Antibody Fv Design Against an OsmC Family Peroxiredoxin

The starting design was an antibody Fv, a pair of heavy and light variable domains, modelled against an OsmC family peroxiredoxin from Actinomycetes. Every structure and effect described here came from computer prediction, not from measurement.

Target sequence: MSVKPLKVTVTGTSESPTKLAVSVRDFSFVIDEPAMFGGEDAGPNPVEYALASLAGCMNVVIHLVAKEQGVDLRSLRLTVQGELDPSRLMALPTENRAGFEGIELIAEFDSDASTEDLDEVLRLAGLRCPVSDNLGNATPVVVRLAAPAELEETLAAV

Starting design: VH: QVQLEQSGAEVKKPGSSVKVSCKASGPISKSLHISWVRQAPGQGLEWMGRIDPKNGEANYAQKFQGRVTFTADKSTATSYMELRSLKSEDTAVYYCARTDGYEDLFVMLVWGLGTTVTVSS VL: DIVMTQSPLSLPVIPGEPASISCRSSQSLLYSKTINFLDWYLQKPGQSPQLLIYLAALRYSGVPDRFSGSGSGTDFTLTISRVEAEDVGVYYCLQNLPDYPDTFGGGTKLEIK

The two are predicted to dock like this:
């Protein structure tokens, strides 16, 4: 028995040095920067979307695990936060890495379940969450130019 | 381009009040704040406070607490600074500044041209 | 309130030469491991102030690269690598540390010899 790998594709078209119009399936949204970083504040910035993706993924997996464990959740509120040094992003001297030093997710449950049961739900959800895995472990990132054939496919799709 | 338009010069008597307006034109960001800074003749810059026009919450420098009130009208993109119980030492140029409040960094990006307030008997 | 002390008060310079302005705060402006809540402004004669540097070292859009900011904690410096005639005016540092009222330094007047 095998399960086919899911291929997930996100495309973006630059609208300014900071603003990216993003398309995924039939959805569209804008990634931008605040005015102090030279943007128009037309949408959340890239690092905010990174944290939002963890929150979104954990929401799904928490509910899956809670159902499997017989834990009833009336509501769930998630807070995800981290700190980073913007110096490398801004081409200023730094000894620090470009990314977050660490990321914390805080879950607030409305449930009759015990703290012990809710902690177990969180632990299992963290192990199964794809975004938590990508953020907590090294994932190869390849950056390359589009090949000529790929450029022709884009033009033909219009 | 964002521009800030301030109301015109005022001559006031001691004990009265003054209300200076600051109208923002151009794109309004969600993190917009308006800061107020004054400068007495021949003196340096003095921060008075700032307001979040979205909810009307204001922070005031201790020196002005109780004498100054900031307000904002979202429908006209206009903020106001009212200074009461005027004294001769309140003679100054009053600036508003478009402030980005992203992550509580509060950077004053663009300044108005200033409003001269003269307090004399 | 956080006291900001600038030096020198007056800085006569020859065009083409470097200039350096110091700003010292009465307490640390380092908020996290890396973020310093200090901005630099220039007020040219007869004009409103304009932003030059924010977060101690970040150059605002449109500011020439001859302006640079450095320092951390309590000691900060604005450097102009090659002064031009248009750089004359009064330079102010500002701290905007969260939970404190913002405060300006007393200003440094840069003038051509």
């Amino acid at each position: 028995m095998s399960v086919k790998p899911l291929k997930v594709t996100v495309t973006g078209t630059s609208e300014s040095p900071t603003k990216l119009a993003v398309s995924v399936r039939d959805f569209s949204f804008v990634i931008d920067e605040p005015a102090m970083f030279g943007g128009e504040d037309a949408g959340p910035n890239p690092v905010e979307y990174a944290l939002a993706s963890l929150a979104g993924c954990m929401n799904v997996v928490i509910h899956l695990v809670a159902k499997e464990q017989g834990v009833d959740l009336r509501s769930l509120r998630l807070t995800v936060q981290g700190e980073l040094d913007p110096s490398r992003l801004m081409a200023l001297p730094t000894e620090n890495r470009a990314g977050f030093e660490g990321i914390e997710l805080i879950a607030e449950f409305d449930s009759d379940a015990s703290t012990e049961d809710l902690d177990e739900v969180l632990r299992l959800a963290g192990l199964r969450c794809p975004v938590s895995d990508n953020l907590g472990n090294a994932t190869p990132v390849v950056v390359r130019l589009a090949a000529p054939a790929e450029l022709e496919e884009t033009l033909a799709a219009v | 381009q964002v521009q800030l338009e301030q109301s015109g010069a005022e001559v006031k008597k001691p004990g009265s009040s003054v209300k200076v307006s600051c109208k923002a034109s151009g794109p309004i960001s969600k993190s917009l704040h308006i800061s107020w800074v004054r400068q007495a003749p021949g003196q340096g810059l003095e921060w008075m406070g700032r307001i979040d026009p979205k909810n009307g919450e204001a922070n005031y420098a201790q020196k002005f607490q109780g004498r100054v009130t900031f307000t904002a009208d979202k429908s006209t993109a206009t903020s106001y600074m009212e200074l009461r119980s005027l004294k001769s030492e309140d003679t100054a140029v009053y600036y508003c500044a478009r402030t980005d409040g992203y992550e509580d960094l509060f950077v004053m990006l663009v300044w108005g041209l200033g409003t001269t307030v003269t307090v004399s008997s | 309130d956080i006291v900001m002390t600038q030096s020198p008060l007056s800085l006569p310079v020859i065009p083409g030469e470097p200039a350096s302005i110091s700003c010292r705060s009465s307490q640390s402006l380092l908020y996290s491991k890396t973020i310093n809540f200090l901005d630099w402004y220039l007020q040219k004669p007869g004009q409103s102030p304009q932003l030059l540097i924010y977060l101690a070292a970040l150059r605002y859009s449109g500011v020439p690269d001859r302006f640079s900011g450095s320092g951390s904690g309590t000691d900060f410096t604005l450097t102009i690598s090659r002064v031009e005639a248009e750089d004359v005016g009064v330079y102010y540092c500002l701290q905007n540390l969260p939970d404190y009222p913002d405060t300006f330094g007393g200003g440094t007047k840069l003038e051509i010899k």

Residues are numbered sequentially along each chain, without an antibody numbering scheme. The Fv sat mainly on target loops. Its heavy CDR-H3 loop and the light framework residue Y54 gathered around target P34, A35, M36 and F37, while heavy S29 and K30 met target D41. Light T34 reached target D85, and light L58 lay against target M90. Each round was built on the baseline, the best design up to that point, and compared with it.

Round 1. Heavy E103L replaced a CDR-H3 glutamate that sat near the like-charged target E48. When introduced into this binder, it was predicted to impair binding, and the baseline stood. The variant had no reliable pose. Removing a repulsion looked sensible, and the contacts did not explain the loss, though leucine may have suited this polar spot poorly.

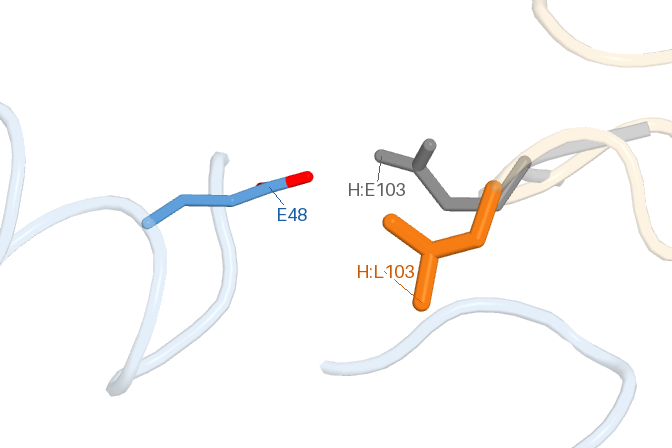
Heavy E103L near target E48, with the old side chain gray, the new one orange and the target's residues blue. Dashes in these pictures mark polar contacts in a single prediction; the description keeps to bonds found in a majority of the models.

Round 2. Light L58V shortened a CDR-L2 leucine that rested against target M90. Carrying it, the binder was expected to attach far less firmly, so it was dropped. The complex could not be modelled with confidence. Valine is one carbon smaller and branches nearer the backbone, so it probably covered the methionine less well.

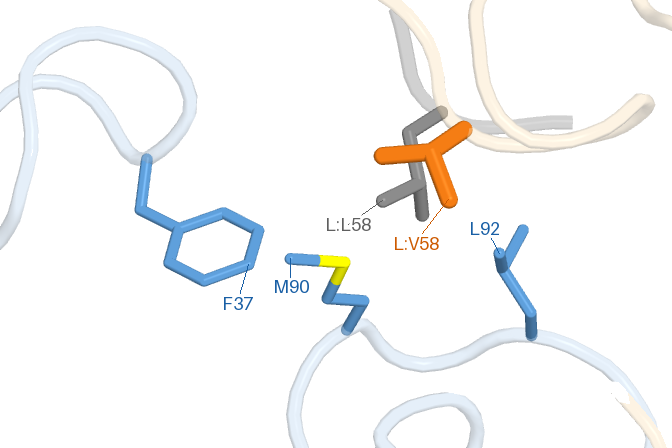
Light L58V with target F37, M90 and L92.

Round 3. Heavy V107M changed a CDR-H3 valine in contact with target M36. The predicted outcome was a large loss of affinity, and the valine stayed. No dependable pose emerged. Methionine is also hydrophobic, but its extra length may have crowded the space around target M36.

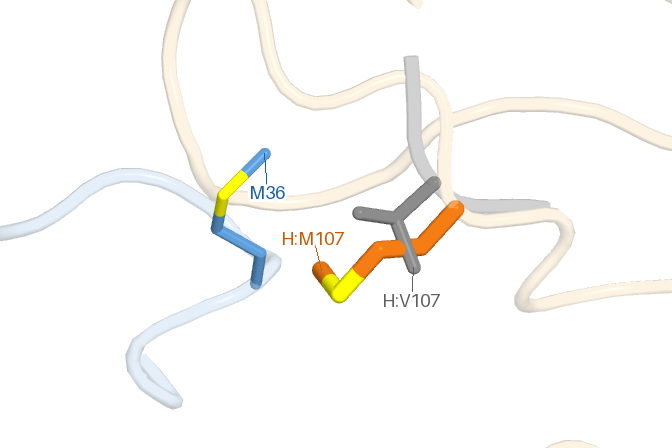
Heavy V107M laid onto the baseline's pose, beside target M36.

Round 4. Heavy D100S + heavy Y102H + light Y54W altered three residues touching target M36. Heavy D100 also hydrogen-bonded to the backbone of target A35 and M36. Heavy Y102 contacted target P34 and F37 and hydrogen-bonded to N45, while light Y54 touched target F37 and bonded to the M36 backbone. Together, the replacements were predicted to impair binding severely and were rejected. The pose became uncertain, perhaps because so many central contacts were disturbed at once, but no single replacement could be blamed.

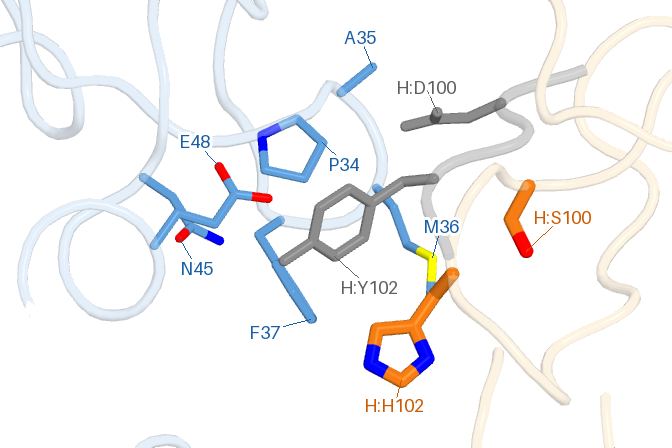
Heavy Y102H and D100S with target P34, A35, M36, F37, N45 and E48.

Round 5. Heavy S29I + light S32G + light T34D changed residues that, respectively, lay against target D41, grazed target E83 and contacted target D85. Carrying all three, the binder was expected to attach much less firmly, and the baseline held. No trustworthy pose was found. An aspartate beside target E83 and D85 could have been repelled, although that effect was not isolated.

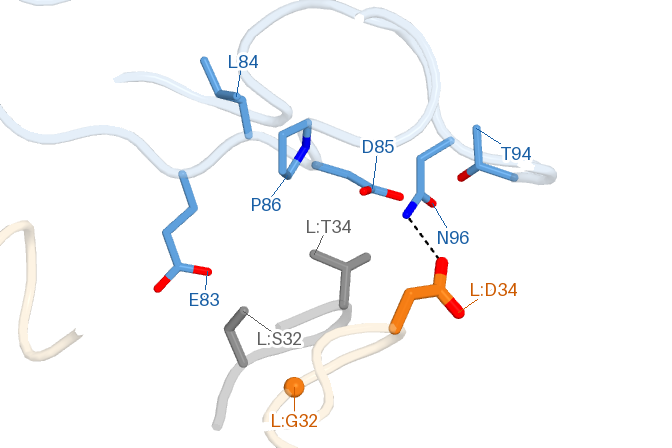
Light T34D and S32G with target E83, L84, D85, P86, T94 and N96.

Round 6. Light T34F put an aromatic ring in place of the CDR-L1 threonine that touched target D85. The predicted outcome was a gain of affinity, and this design became the baseline. The phenylalanine spread across target E83, L84, D85, N96 and E101. Even acidic side chains have carbon stems, and a broad, uncharged ring probably buried more of this surface than threonine could.

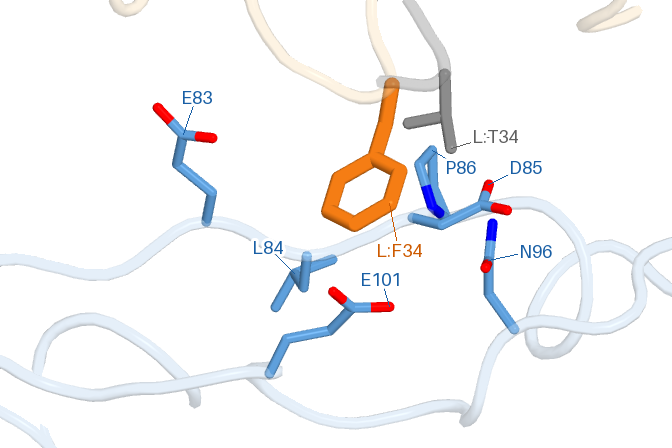
Light T34F with target E83, L84, D85, P86, N96 and E101.

Round 7. Heavy S31D replaced a CDR-H1 serine that only brushed target D41. Introduced into the new baseline, it was predicted to impair binding and was not kept. The aspartate placed its negative charge close to that of target D41, making repulsion the likely cause. Heavy D100 also stopped nestling against target M36, although heavy Y102 gained a hydrogen bond to target E48.

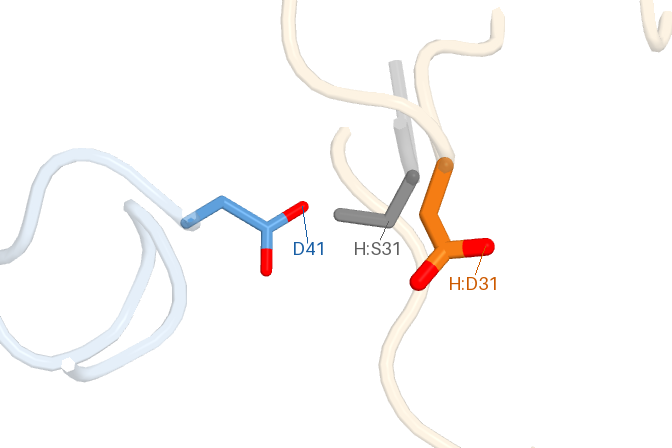
Heavy S31D beside target D41.

Round 8. Heavy L109V shortened a CDR-H3 leucine lying against target A35 and M36. With it, the binder was expected to attach less firmly, so the leucine remained. Valine made no lasting target contact, and heavy D100 lost its hydrogen bond to the target A35 backbone. Leucine's reach apparently helped seat this loop, and a new bond from heavy Y102 to target E48 did not compensate.

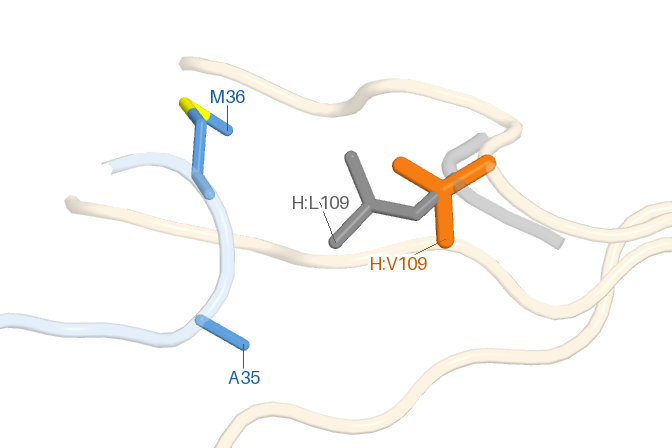
Heavy L109V with target A35 and M36.

Round 9. Light Y54F removed the hydroxyl from a tyrosine that hydrogen-bonded to the target M36 backbone and lay against M36 and F37. The prediction was essentially no change in affinity, and the baseline kept its tyrosine. Phenylalanine lost the bond but still touched both residues, suggesting that the ring mattered more than the hydroxyl. Elsewhere, heavy Y102 gained contact with target N45 and E48, while heavy K30 lost its backbone bond to target D41.

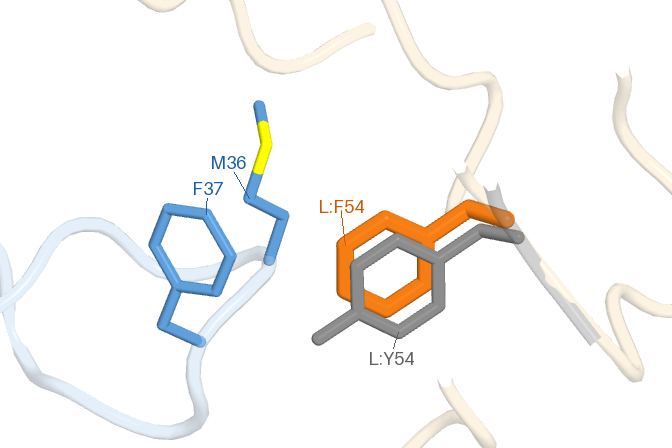
Light Y54F with target M36 and F37.

Round 10. Light L58V again shortened the leucine against target M90, now in a baseline containing light F34. It was predicted to impair binding and was set aside. This time valine still touched target M90, and the penalty was milder than in round 2. Light F34 may have steadied the complex, but both rounds suggested that leucine fitted better.

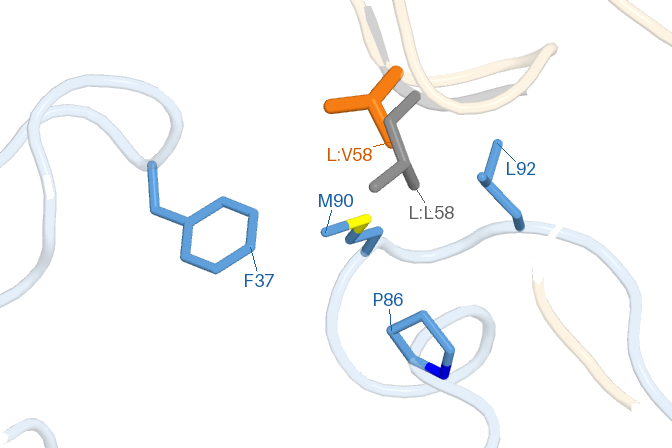
Light L58V with target F37, P86, M90 and L92.

Round 11. Heavy S29K + heavy L109N + light Y54H replaced the serine against target D41, the leucine against target A35 and M36, and the tyrosine against target M36 and F37. Carrying these, the binder was expected to attach far less firmly, and none was retained. The lysine hydrogen-bonded to the target E40 backbone, but the asparagine made no stable contact and the histidine touched only target M36. Heavy D100 lost both its bonds to the target backbone. Thinner hydrophobic cover plausibly contributed, though the replacements were not separated.

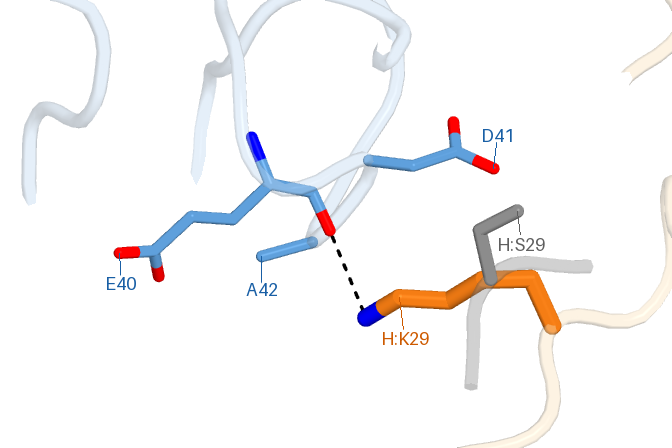
Heavy S29K with target E40, D41 and A42.

Round 12. Heavy L105I + light Y31R + light Y60W changed a leucine against target M36, a tyrosine without a consistent target contact, and a tyrosine that grazed target A35 and M36. The predicted outcome was a gain of affinity, and all three entered the baseline. Isoleucine kept the M36 contact, arginine found no regular partner, and tryptophan settled against target A35 and M36. New hydrogen bonds joined heavy S31 to target D41, heavy Y102 to target E48, and light S32 to target E83, while the heavy K30 bond to target D41 and the light Y54 contact with target F37 disappeared. The larger ring offered a plausible explanation, but the credit belonged to the set.

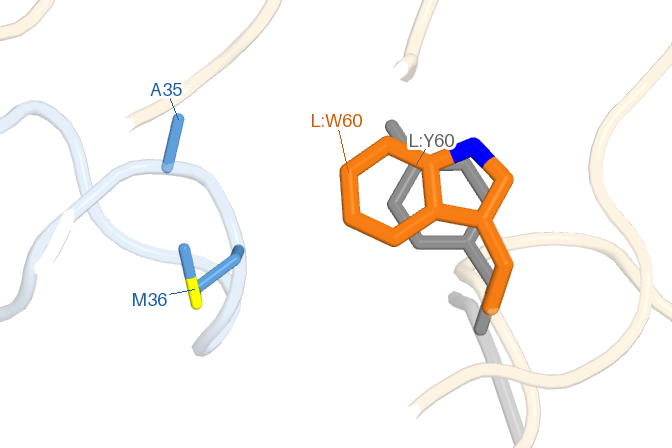
Light Y60W with target A35 and M36.

Round 13. Heavy S31L + heavy D100T + light F34M replaced the serine bonded to target D41, the aspartate that touched target A35 and bonded to the M36 backbone, and the ring lying across target E83, L84, D85, N96 and E101. The combination was predicted to impair binding greatly and was discarded. Its pose was unreliable. Two hydrogen-bonding side chains and a broad ring had changed together, and any of them could have mattered.

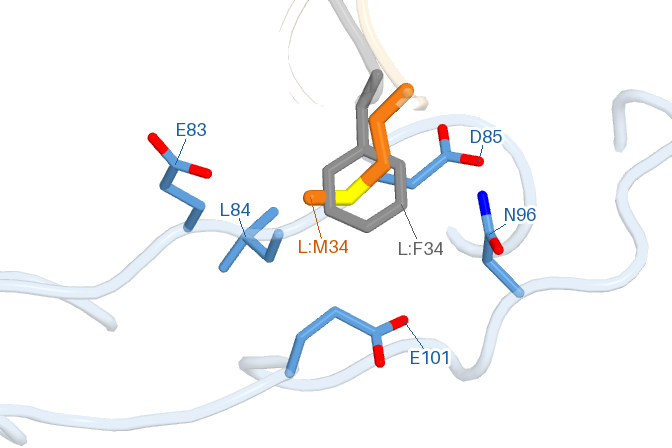
Light F34M with target E83, L84, D85, N96 and E101.

Round 14. Heavy D100I + light F34R + light W60I changed that same aspartate and ring, along with the tryptophan against target A35 and M36. So modified, the binder was expected to attach much less firmly, and the baseline stood. No convincing pose resulted. Arginine might have complemented the acidic patch, but any benefit was presumably outweighed by losing two rings and a hydrogen-bonding side chain.

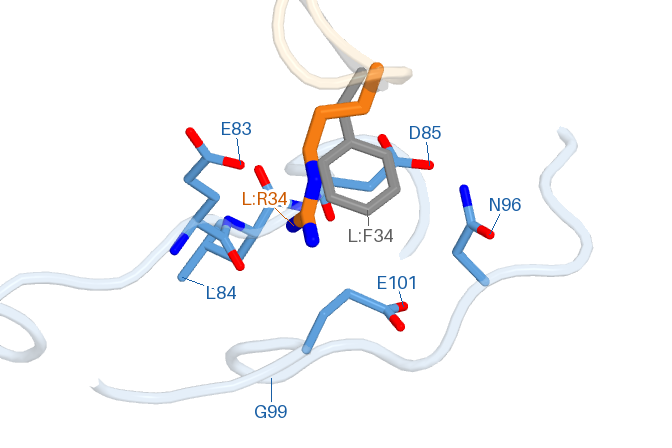
Light F34R laid onto the baseline's pose, with target E83, L84, D85, N96, G99 and E101.

Round 15. Heavy G101K added a side chain to a CDR-H3 glycine that scarcely touched target M36. The predicted outcome was a gain of affinity, and the replacement was kept. Lysine also made only marginal contact with target M36, so the contacts did not explain the gain. Its positive charge may have suited the acidic surroundings, or it may have restricted the loop's flexibility.

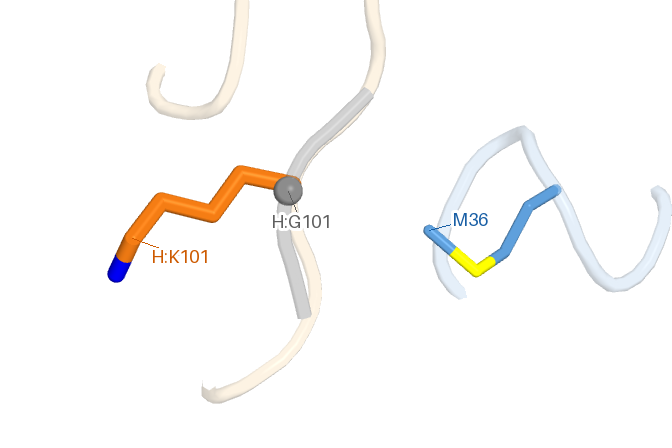
Heavy G101K beside target M36.

The best design overall carried heavy G101K + L105I and light Y31R + T34F + Y60W. It had a confidently modelled interface and was predicted to bind far better than the start.

Final design: VH: QVQLEQSGAEVKKPGSSVKVSCKASGPISKSLHISWVRQAPGQGLEWMGRIDPKNGEANYAQKFQGRVTFTADKSTATSYMELRSLKSEDTAVYYCARTDKYEDIFVMLVWGLGTTVTVSS VL: DIVMTQSPLSLPVIPGEPASISCRSSQSLLRSKFINFLDWYLQKPGQSPQLLIYLAALRWSGVPDRFSGSGSGTDFTLTISRVEAEDVGVYYCLQNLPDYPDTFGGGTKLEIK

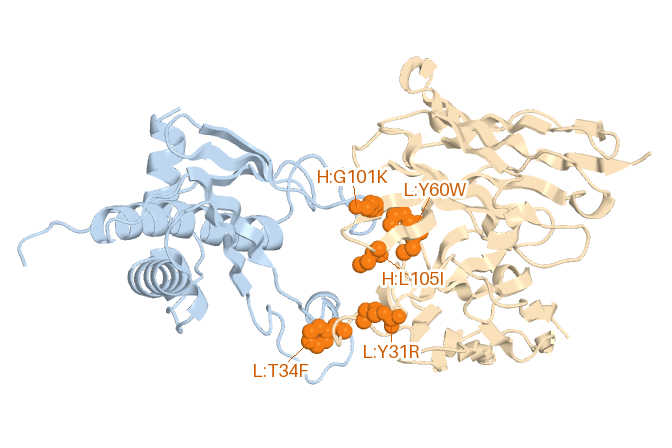
The final complex, with the target pale blue, the binder pale orange and the side chains that differ from the start as orange spheres.

For this target, the predictions favored a close hydrophobic fit around target A35, M36 and F37. That meant compact valine at heavy 107, leucine at heavy 109 and a tyrosine or phenylalanine ring at light 54, with heavy I105 and light W60 supported only as part of a set. Heavy D100 and Y102 supplied hydrogen bonds. Every variant changing either was predicted to bind far worse, although neither was changed alone.

Beyond that core, the predictions favored leucine at light 58 against target M90 and a broad aromatic ring at light 34 across target E83, L84, D85 and E101. In the final model, light S32 hydrogen-bonded to target E83 and light K33 formed a salt bridge with target E101. Lysine was preferred to glycine at heavy 101, and glutamate to leucine at heavy 103, both for unclear reasons. The changes to avoid were shortening the leucines at heavy 109 and light 58, lengthening heavy V107, and placing an acid at heavy 31 beside target D41.